# Exploring a nanobody's interface with a cupin protein

The starting design was a 124-residue nanobody modelled against a cupin domain-containing protein from Micrococcales. All structures and outcomes here were computed from predictions of the binding interface, not measured.

Target sequence: MRQSTTNGPIDYRNDGEWGPAYLLRTDSLDLGVVRLRPGDLVDNHYHEHCDESFVVLEGECTLWTDMSRRSTMRQGEVYSCAPGERHCVVNESDADCRFVFIKSPPSPGDTIPDAWLPPRAADAG

Starting nanobody: EVQLVESGGGVVQPGGSLRLSCAASGFTIGEYTMYWYRQAAGIERELIASITSGGRTRYADSVKGRFTISRDNSENTMYLQMNSLRAEDTGLYYCVKGSSPGFSLVGTIKDIHWGQGTLVTVSS

Predicted complex (target, then binder):
């Protein structure tokens, strides 16, 4: 049995403050949490071999799939991206968004960038 | 301070060629995904080419086989070679710095930077 938490201090990748943090890594899945502050994003990418699922813990953020479909992920909602499905997550709100991510099965090196900016980010400047 | 300065635009006849340059300062161009966008009058900005920190390139279908994105990390400069130009390639071409270093995947919209653009006019 392994135990972790999304509700305590979390050492997020960017200075402990924001971005991803892996919480559980097993032979069957990777599970972690992402904190996105207003204006933070996860760049467009896909996985060749895994499903990536999201569970929103607090706040809301925008999910773009296949560089075309825009969805607003809200607290308590669950989303899943299949292998090959491009996805980009952006916090367009004025409050923090935190969501669990689950990649199953784990596949090292299976995060493949597909360089694209969501339209609202592309209109910045 | 991040700056992107495009150059190389001009007036050219259909079938002609131009080479655009984007001189970057305030960051290391090879650590980021870089983009070329274009904007024709009355149309939303269009992503036409990108290059990742690892050198992977992507092109809009409308320019595949005619345009080539490249960079010279020693000069901190990105290029767009445009061949076989067509009237529909007319527009303002922007150099864009991505939101995150290529190894991070996560970034911030405020770190996306746009140049002022360089105008390409393809006319007969």
């Amino acid at each position: 049995m392994r135990q972790s938490t999304t509700n305590g201090p979390i050492d997020y990748r960017n200075d402990g403050e924001w971005g991803p943090a892996y919480l559980l890594r097993t032979d069957s899945l990777d599970l972690g949490v992402v904190r996105l502050r207003p204006g933070d994003l996860v760049d467009n990418h896909y996985h060749e071999h895994c499903d990536e699922s999201f569970v929103v813990l607090e706040g809301e953020c925008t999910l773009w799939t296949d560089m075309s479909r825009r969805s607003t992920m809200r607290q308590g909602e669950v989303y899943s991206c299949a292998p090959g499905e491009r996805h980009c997550v952006v916090n367009e709100s004025d409050a923090d968004c935190r969501f669990v991510f689950i990649k199953s099965p784990p596949s090292p090196g299976d995060t493949i960038p597909d360089a694209w900016l969501p339209p609202r980010a592309a209109d910045a400047g | 301070e991040v700056q992107l300065v495009e150059s190389g635009g001009g007036v050219v006849q259909p079938g002609g060629s131009l080479r655009l340059s984007c001189a970057a300062s305030g960051f290391t161009i090879g650590e980021y995904t870089m983009y070329w966008y274009r904007q024709a009058a009355g149309i939303e900005r269009e992503l036409i080419a990108s290059i990742t920190s690892g050198g992977r390139t992507r092109y809009a279908d409308s320019v595949k086989g005619r345009f080539t994105i490249s960079r010279d990390n020693s000069e901190n400069t990105m290029y767009l070679q445009m061949n076989s130009l067509r009237a529909e390639d007319t527009g303002l071409y922007y150099c864009v710095k991505g939101s995150s270093p290529g190894f991070s995947l996560v970034g911030t919209i405020k770190d996306i930077h746009w140049g002022q653009g360089t105008l390409v006019t393809v006319s007969s």

Residues are numbered sequentially along each chain, not by an antibody scheme.

The nanobody's CDR3 loop lay alongside a target strand, with the backbones of Leu105, Gly107 and Ile109 hydrogen-bonded to those of target Asp43, Leu41 and Gly39, respectively. Nearby, binder Val106 nestled against target Trp18, Pro20 and Val42.

A second patch lay near the target's C-terminus. Tyr35 of CDR1 rested on target Ala115, Trp116 and Leu117, while Arg58 of CDR2 formed a salt bridge with target Asp114. This design served as the first running best.

## G107E

On this binder, G107E was predicted to make binding far looser. Gly107 had paired with the backbone of target Leu41, but the mutant could not be placed reliably on the target. A long, charged side chain may fit poorly where the chains run so close.

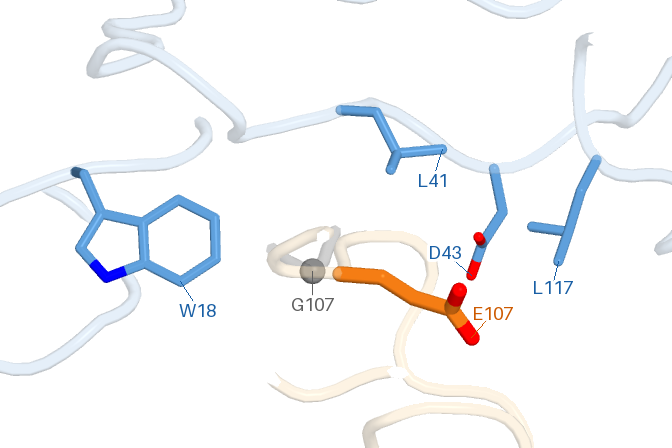
G107E near target Trp18, Leu41, Asp43 and Leu117, with the old side chain in gray, the new one in orange and target residues in blue. Throughout, dashed lines are the polar contacts of just the one model drawn; the text follows the consensus of the predictions, so the two can differ.

## Y35I

Between Y35I and the running best, the predicted advantage went to the running best. The tyrosine had covered target Ala115, Trp116 and Leu117, whereas isoleucine made no lasting contact. Binder Leu47, in the framework, also lost touch with target Trp116. A short, branched side chain probably lacks the reach for this patch.

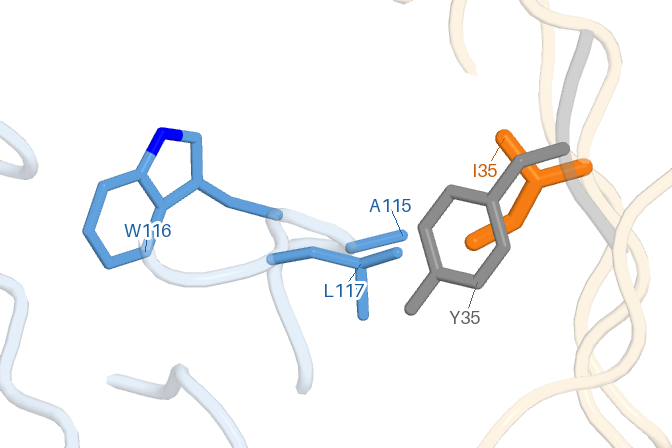
Y35I beside target Ala115, Trp116 and Leu117.

## S104T/V106T/I109R

Engineered into the running best, S104T/V106T/I109R loosened predicted binding. In CDR3, Thr104 lost the serine's backbone hydrogen bond to target Arg13. Thr106 gave up target Pro20 and hydrogen-bonded to target Asn14. Arg109 kept its backbone pairing, shifted from target Ala121 to Arg120 and formed a salt bridge with target Glu92. The new polar contacts apparently did not repay the losses, though no single mutation can be blamed.

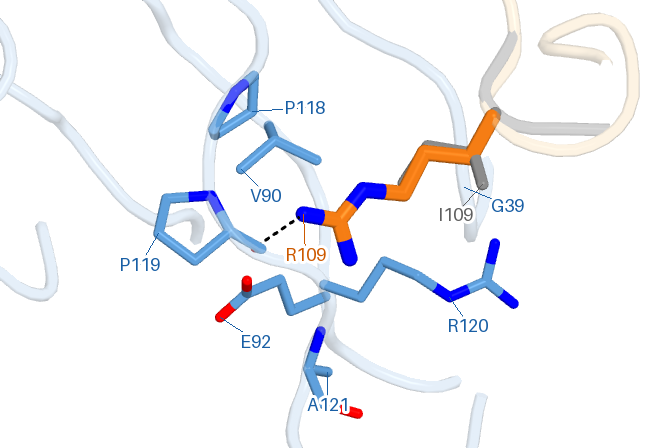
I109R among target Gly39, Val90, Glu92, Arg120 and Ala121.

## S99A/F103G/I109L

The S99A/F103G/I109L mutant was predicted to bind more tightly and became the running best. Leu109 kept the isoleucine's backbone bond and its contacts with target Val90 and Ala121, while adding packing against target Gly39 and Leu41. Ala99 surrendered a hydrogen bond to target Asp43 and only grazed Leu41. Binder Phe103 had made no stable contact, and its glycine replacement just brushed target Arg13.

Leucine's different branching may suit this nonpolar surface, but the three CDR3 mutations were not tested separately. All were carried forward.

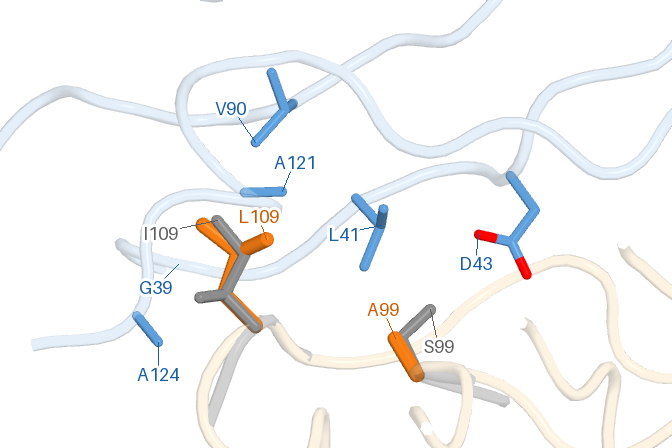
I109L and S99A with target Gly39, Leu41, Asp43, Val90 and Ala121.

## L105H/G107R/I112Y

Against L105H/G107R/I112Y, the running best held a large predicted advantage. Backbone pairing survived, and target Asp43 even gained a salt bridge from Arg107 and a hydrogen bond from Tyr112. However, His105 lost the leucine's packing against target Val42 and Asp43. Binder Tyr35, Ser100 and Val106 also parted from target Leu117, Asp43 and Val42, respectively. The bulkier CDR3 side chains seem to have made their new bonds at the expense of the surrounding fit.

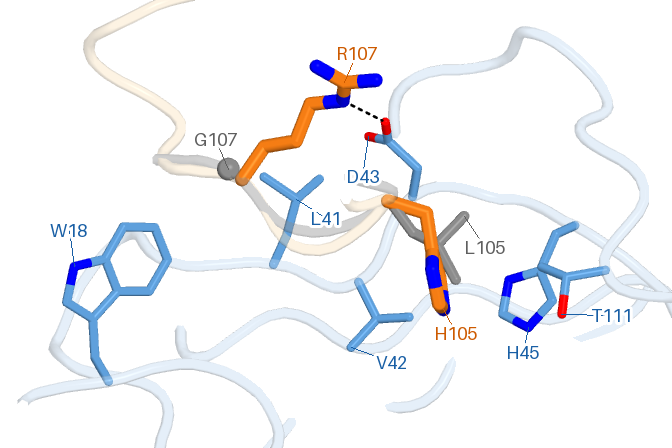
L105H and G107R alongside target Leu41, Val42, Asp43, His45 and Thr111.

## V96D/V106A/L109N

Introducing V96D/V106A/L109N greatly weakened predicted binding and left no dependable model of the complex. In CDR3, Val96 had only skimmed target Leu117, but Val106 and Leu109 had covered nonpolar surfaces around target Trp18 and Val90. Shrinking one, making the other polar and adding a charge at 96 may together have cost too much hydrophobic contact.

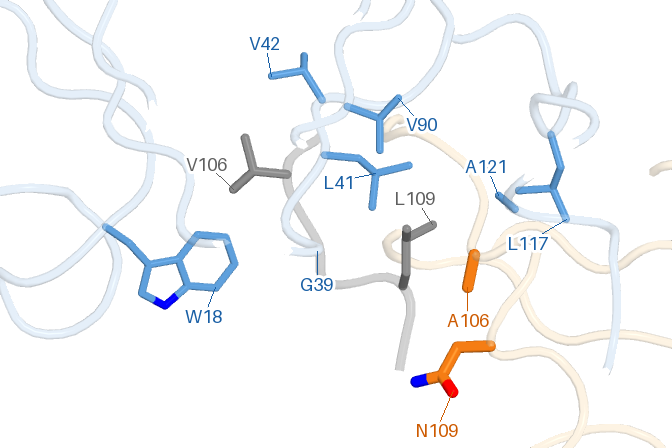
L109N and V106A, overlaid on the earlier design's pose, near target Trp18, Leu41, Val42 and Val90.

## T52I/A99K/L105F

With T52I/A99K/L105F, the nanobody was predicted to bind far more loosely. Position 52 in CDR2 remained at the fringe of target Ala115. Lys99 formed a salt bridge with target Asp43, but binder Ser100 lost its hydrogen bond to that residue. Phe105 kept the backbone pairing yet no longer packed against target Asp43 or His45, suggesting that a rigid ring follows this surface less well than leucine.

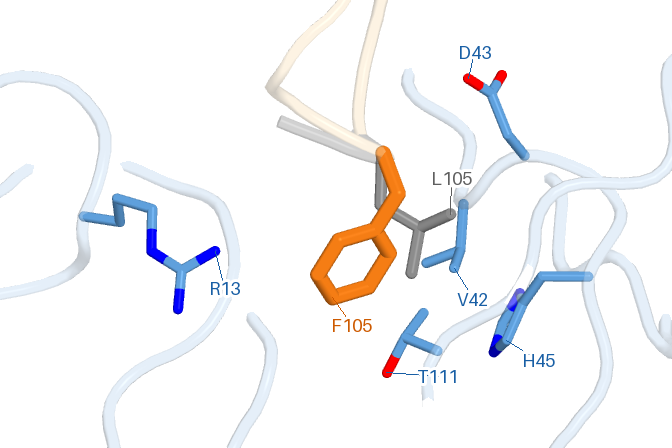
L105F with target Arg13, Val42, Asp43, His45 and Thr111.

## G107M

Comparing G107M with the running best, the prediction strongly favored the running best. Methionine retained the backbone bond to target Leu41 and added packing against Leu41 and Asp43, while binder Thr108 gained a hydrogen bond to the backbone of target Gly39. Binder Ser100, however, lost its bond to target Asp43. Since uncharged methionine fared as poorly as glutamate, the position probably needs glycine's small size or backbone freedom.

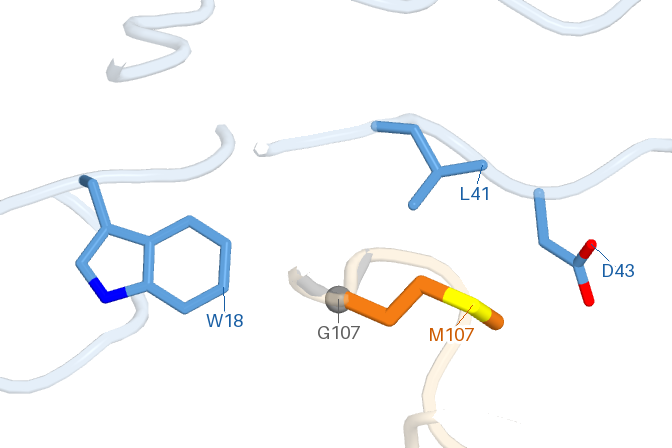
G107M next to target Trp18, Leu41 and Asp43.

## S50G/R58K/I112P

Built into the running best, S50G/R58K/I112P sharply loosened predicted binding, and no trustworthy binding arrangement emerged. In CDR2, Ser50 had hydrogen-bonded to the backbone of target Ala115, and Arg58 had engaged target Met67 and Asp114. Ile112 of CDR3 had leaned on target Leu117. Glycine removes a hydroxyl, lysine reshapes a charged group and proline constrains the backbone, so any of them could have contributed.

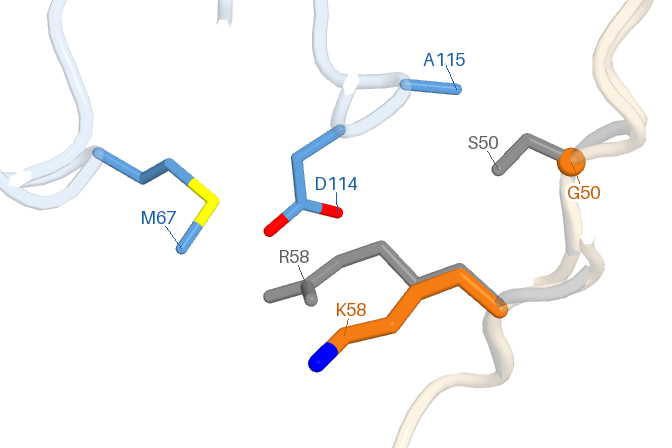
R58K and S50G, overlaid on the earlier design's pose, near target Met67, Asp114 and Ala115.

## S100V/L105T/L109Y

The S100V/L105T/L109Y mutant was predicted to hold the target more loosely. Val100 touched target Asp43 but lacked the serine's hydroxyl for bonding to it. Thr105 kept only the backbone bond, losing the leucine's packing against target Val42, Asp43, His45 and Thr111. Tyr109 reproduced its predecessor's contacts, which makes the other two mutations the likelier causes.

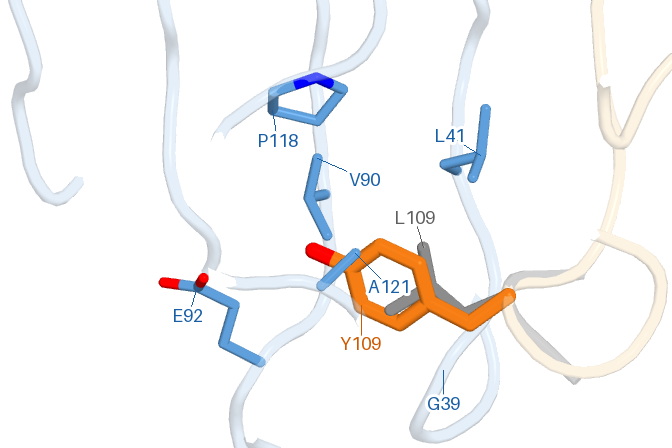
L109Y among target Gly39, Leu41, Val90 and Ala121.

## T52V/S104F/T108V

Set against T52V/S104F/T108V, the running best came out ahead in predicted binding. Val52 lost faint contacts with target Pro113 and Ala115, and Phe104 lost the backbone hydrogen bond to target Arg13. Val108 exchanged a hydrogen bond to target Asp40 for packing against Trp18. Each mutation replaced a polar side chain with a greasy one, apparently without enough new packing to compensate.

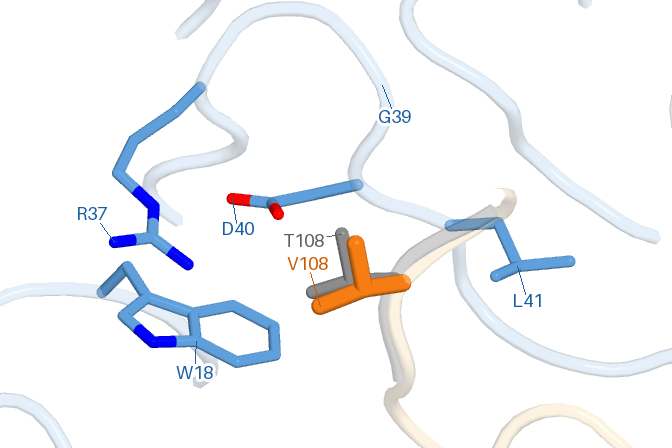
T108V near target Trp18, Arg37 and Asp40.

## T108S/L109R/D111N

Engineering in T108S/L109R/D111N roughly preserved predicted binding, and the running best stayed unchanged. Ser108 lost the hydrogen bond to target Asp40. Arg109 held on to target Gly39 but left Leu41, Val90 and Ala121. Binder position 111 had no persistent contact before or after.

Elsewhere, binder Arg56 gained a hydrogen bond to the backbone of target Pro113, and Ala99 settled against target Leu41. These gains may have offset the losses, or the side chains at 108 and 109 may simply tolerate change.

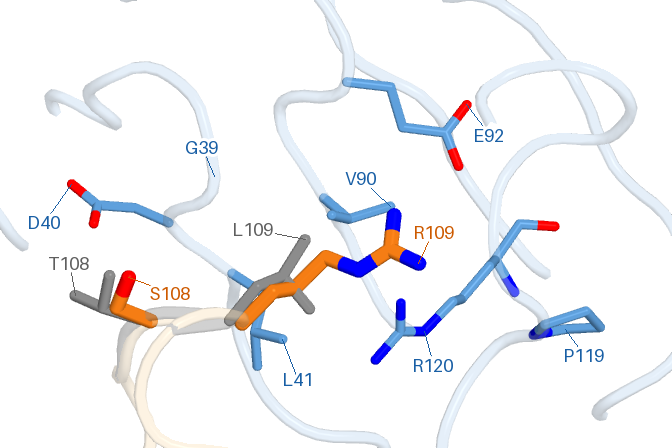
L109R and T108S with target Gly39, Asp40, Leu41, Val90 and Glu92.

## T33A

On this binder, T33A was predicted to tighten binding, and it joined the running best. Thr33 in CDR1 had pressed against target Ala115, which the smaller alanine scarcely reached. Meanwhile, binder Thr52 gained firm contact with target Pro113 and Ala115. Trimming one side chain plausibly let the neighboring loop sit closer. The gain came even though binder Arg58 now lay near the positive charge of target Arg86.

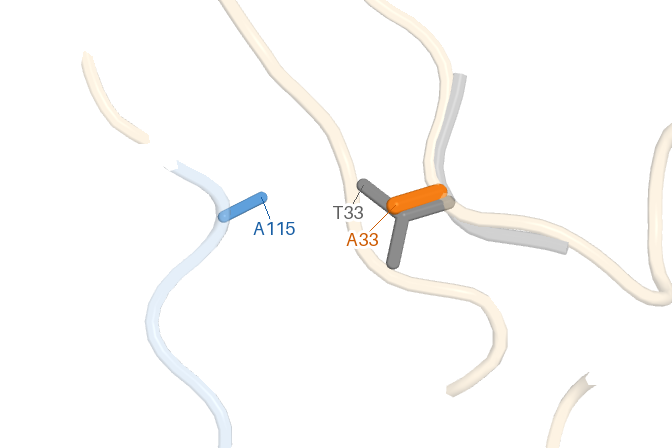
T33A beside target Ala115.

## R58G/G107S/T108I

Versus R58G/G107S/T108I, the running best had a wide predicted lead, and the mutant's position on the target was uncertain. The mutations removed the side-chain groups that had bonded to target Asp114 and Asp40, and replaced the glycine opposite target Leu41. The result fits a need for glycine at 107, although serine's own effect was not isolated.

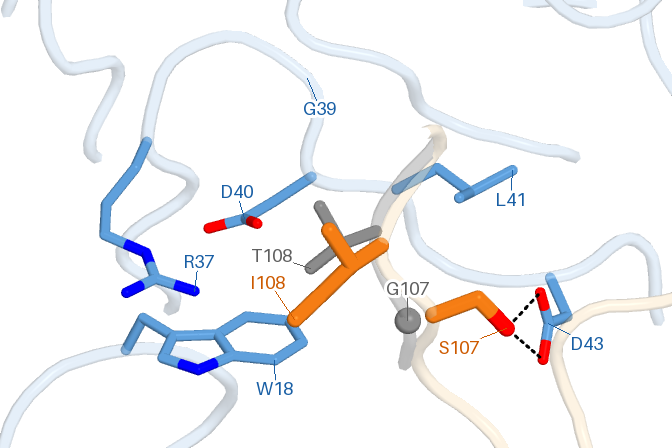
G107S and T108I near target Trp18, Asp40, Leu41 and Asp43.

## Y35M

Placed in the running best, Y35M weakened predicted binding. Methionine reached target Ala115 and Leu117 but missed Trp116. Binder Tyr37 picked up target Leu117, while binder Thr52 lost target Ala115. Both replacements tried for Tyr35 gave up target Trp116, suggesting that the broad aromatic ring provides coverage that hydrophobicity alone does not.

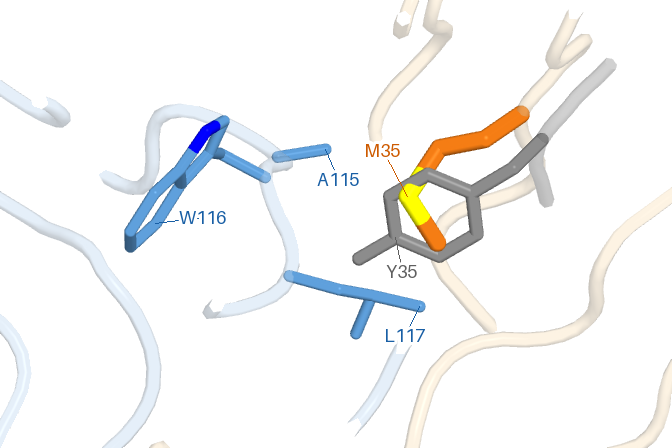
Y35M with target Ala115, Trp116 and Leu117.

## R58H

The R58H mutant was predicted to bind more loosely. Arginine had lain against target Met67 and formed a salt bridge with Asp114, whereas the shorter, mostly neutral histidine only brushed them. Binder Tyr37 also lost target Ala122. Any relief from repulsion by target Arg86 apparently counted for less than these losses.

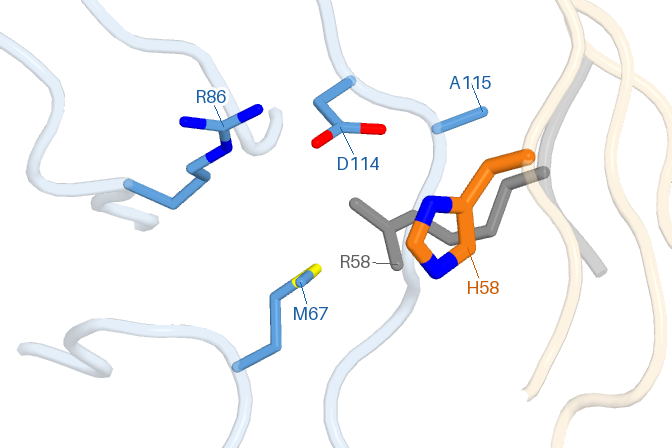
R58H near target Met67, Arg86, Asp114 and Ala115.

## The overall best: T33A/S99A/F103G/I109L

The best design carried T33A/S99A/F103G/I109L. It was predicted to bind far better than the starting nanobody, with a confidently modelled interface.

Final sequence: EVQLVESGGGVVQPGGSLRLSCAASGFTIGEYAMYWYRQAAGIERELIASITSGGRTRYADSVKGRFTISRDNSENTMYLQMNSLRAEDTGLYYCVKGASPGGSLVGTLKDIHWGQGTLVTVSS

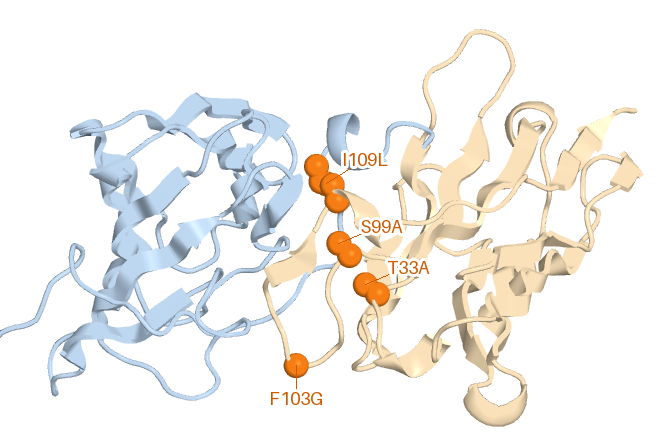
The final complex, with the target in pale blue, the binder in pale orange and the side chains that differ from the start as orange spheres.

## What this target wants from a binder

The predictions favor a CDR3 that pairs its backbone with target Gly39, Leu41 and Asp43, with glycine at binder position 107. They also lean toward Leu105 and Val106 for nonpolar packing and Ser100 for a hydrogen bond to target Asp43, although that evidence comes from combined mutations. Leucine suits position 109, but arginine was tolerated in one combination.

At the second patch, the predictions favor aromatic Tyr35 across target Ala115 to Leu117, and long, positive Arg58 reaching target Asp114. A small alanine at binder position 33 appears to let CDR2 pack more closely.

The changes to avoid are adding a side chain at 107, removing the ring at 35, shortening 58 and reshaping the nonpolar residues at 105 and 106. New salt bridges deserve caution too: the mutants that gained one to target Asp43 or Glu92 also lost existing contacts, and all were predicted to bind more weakly.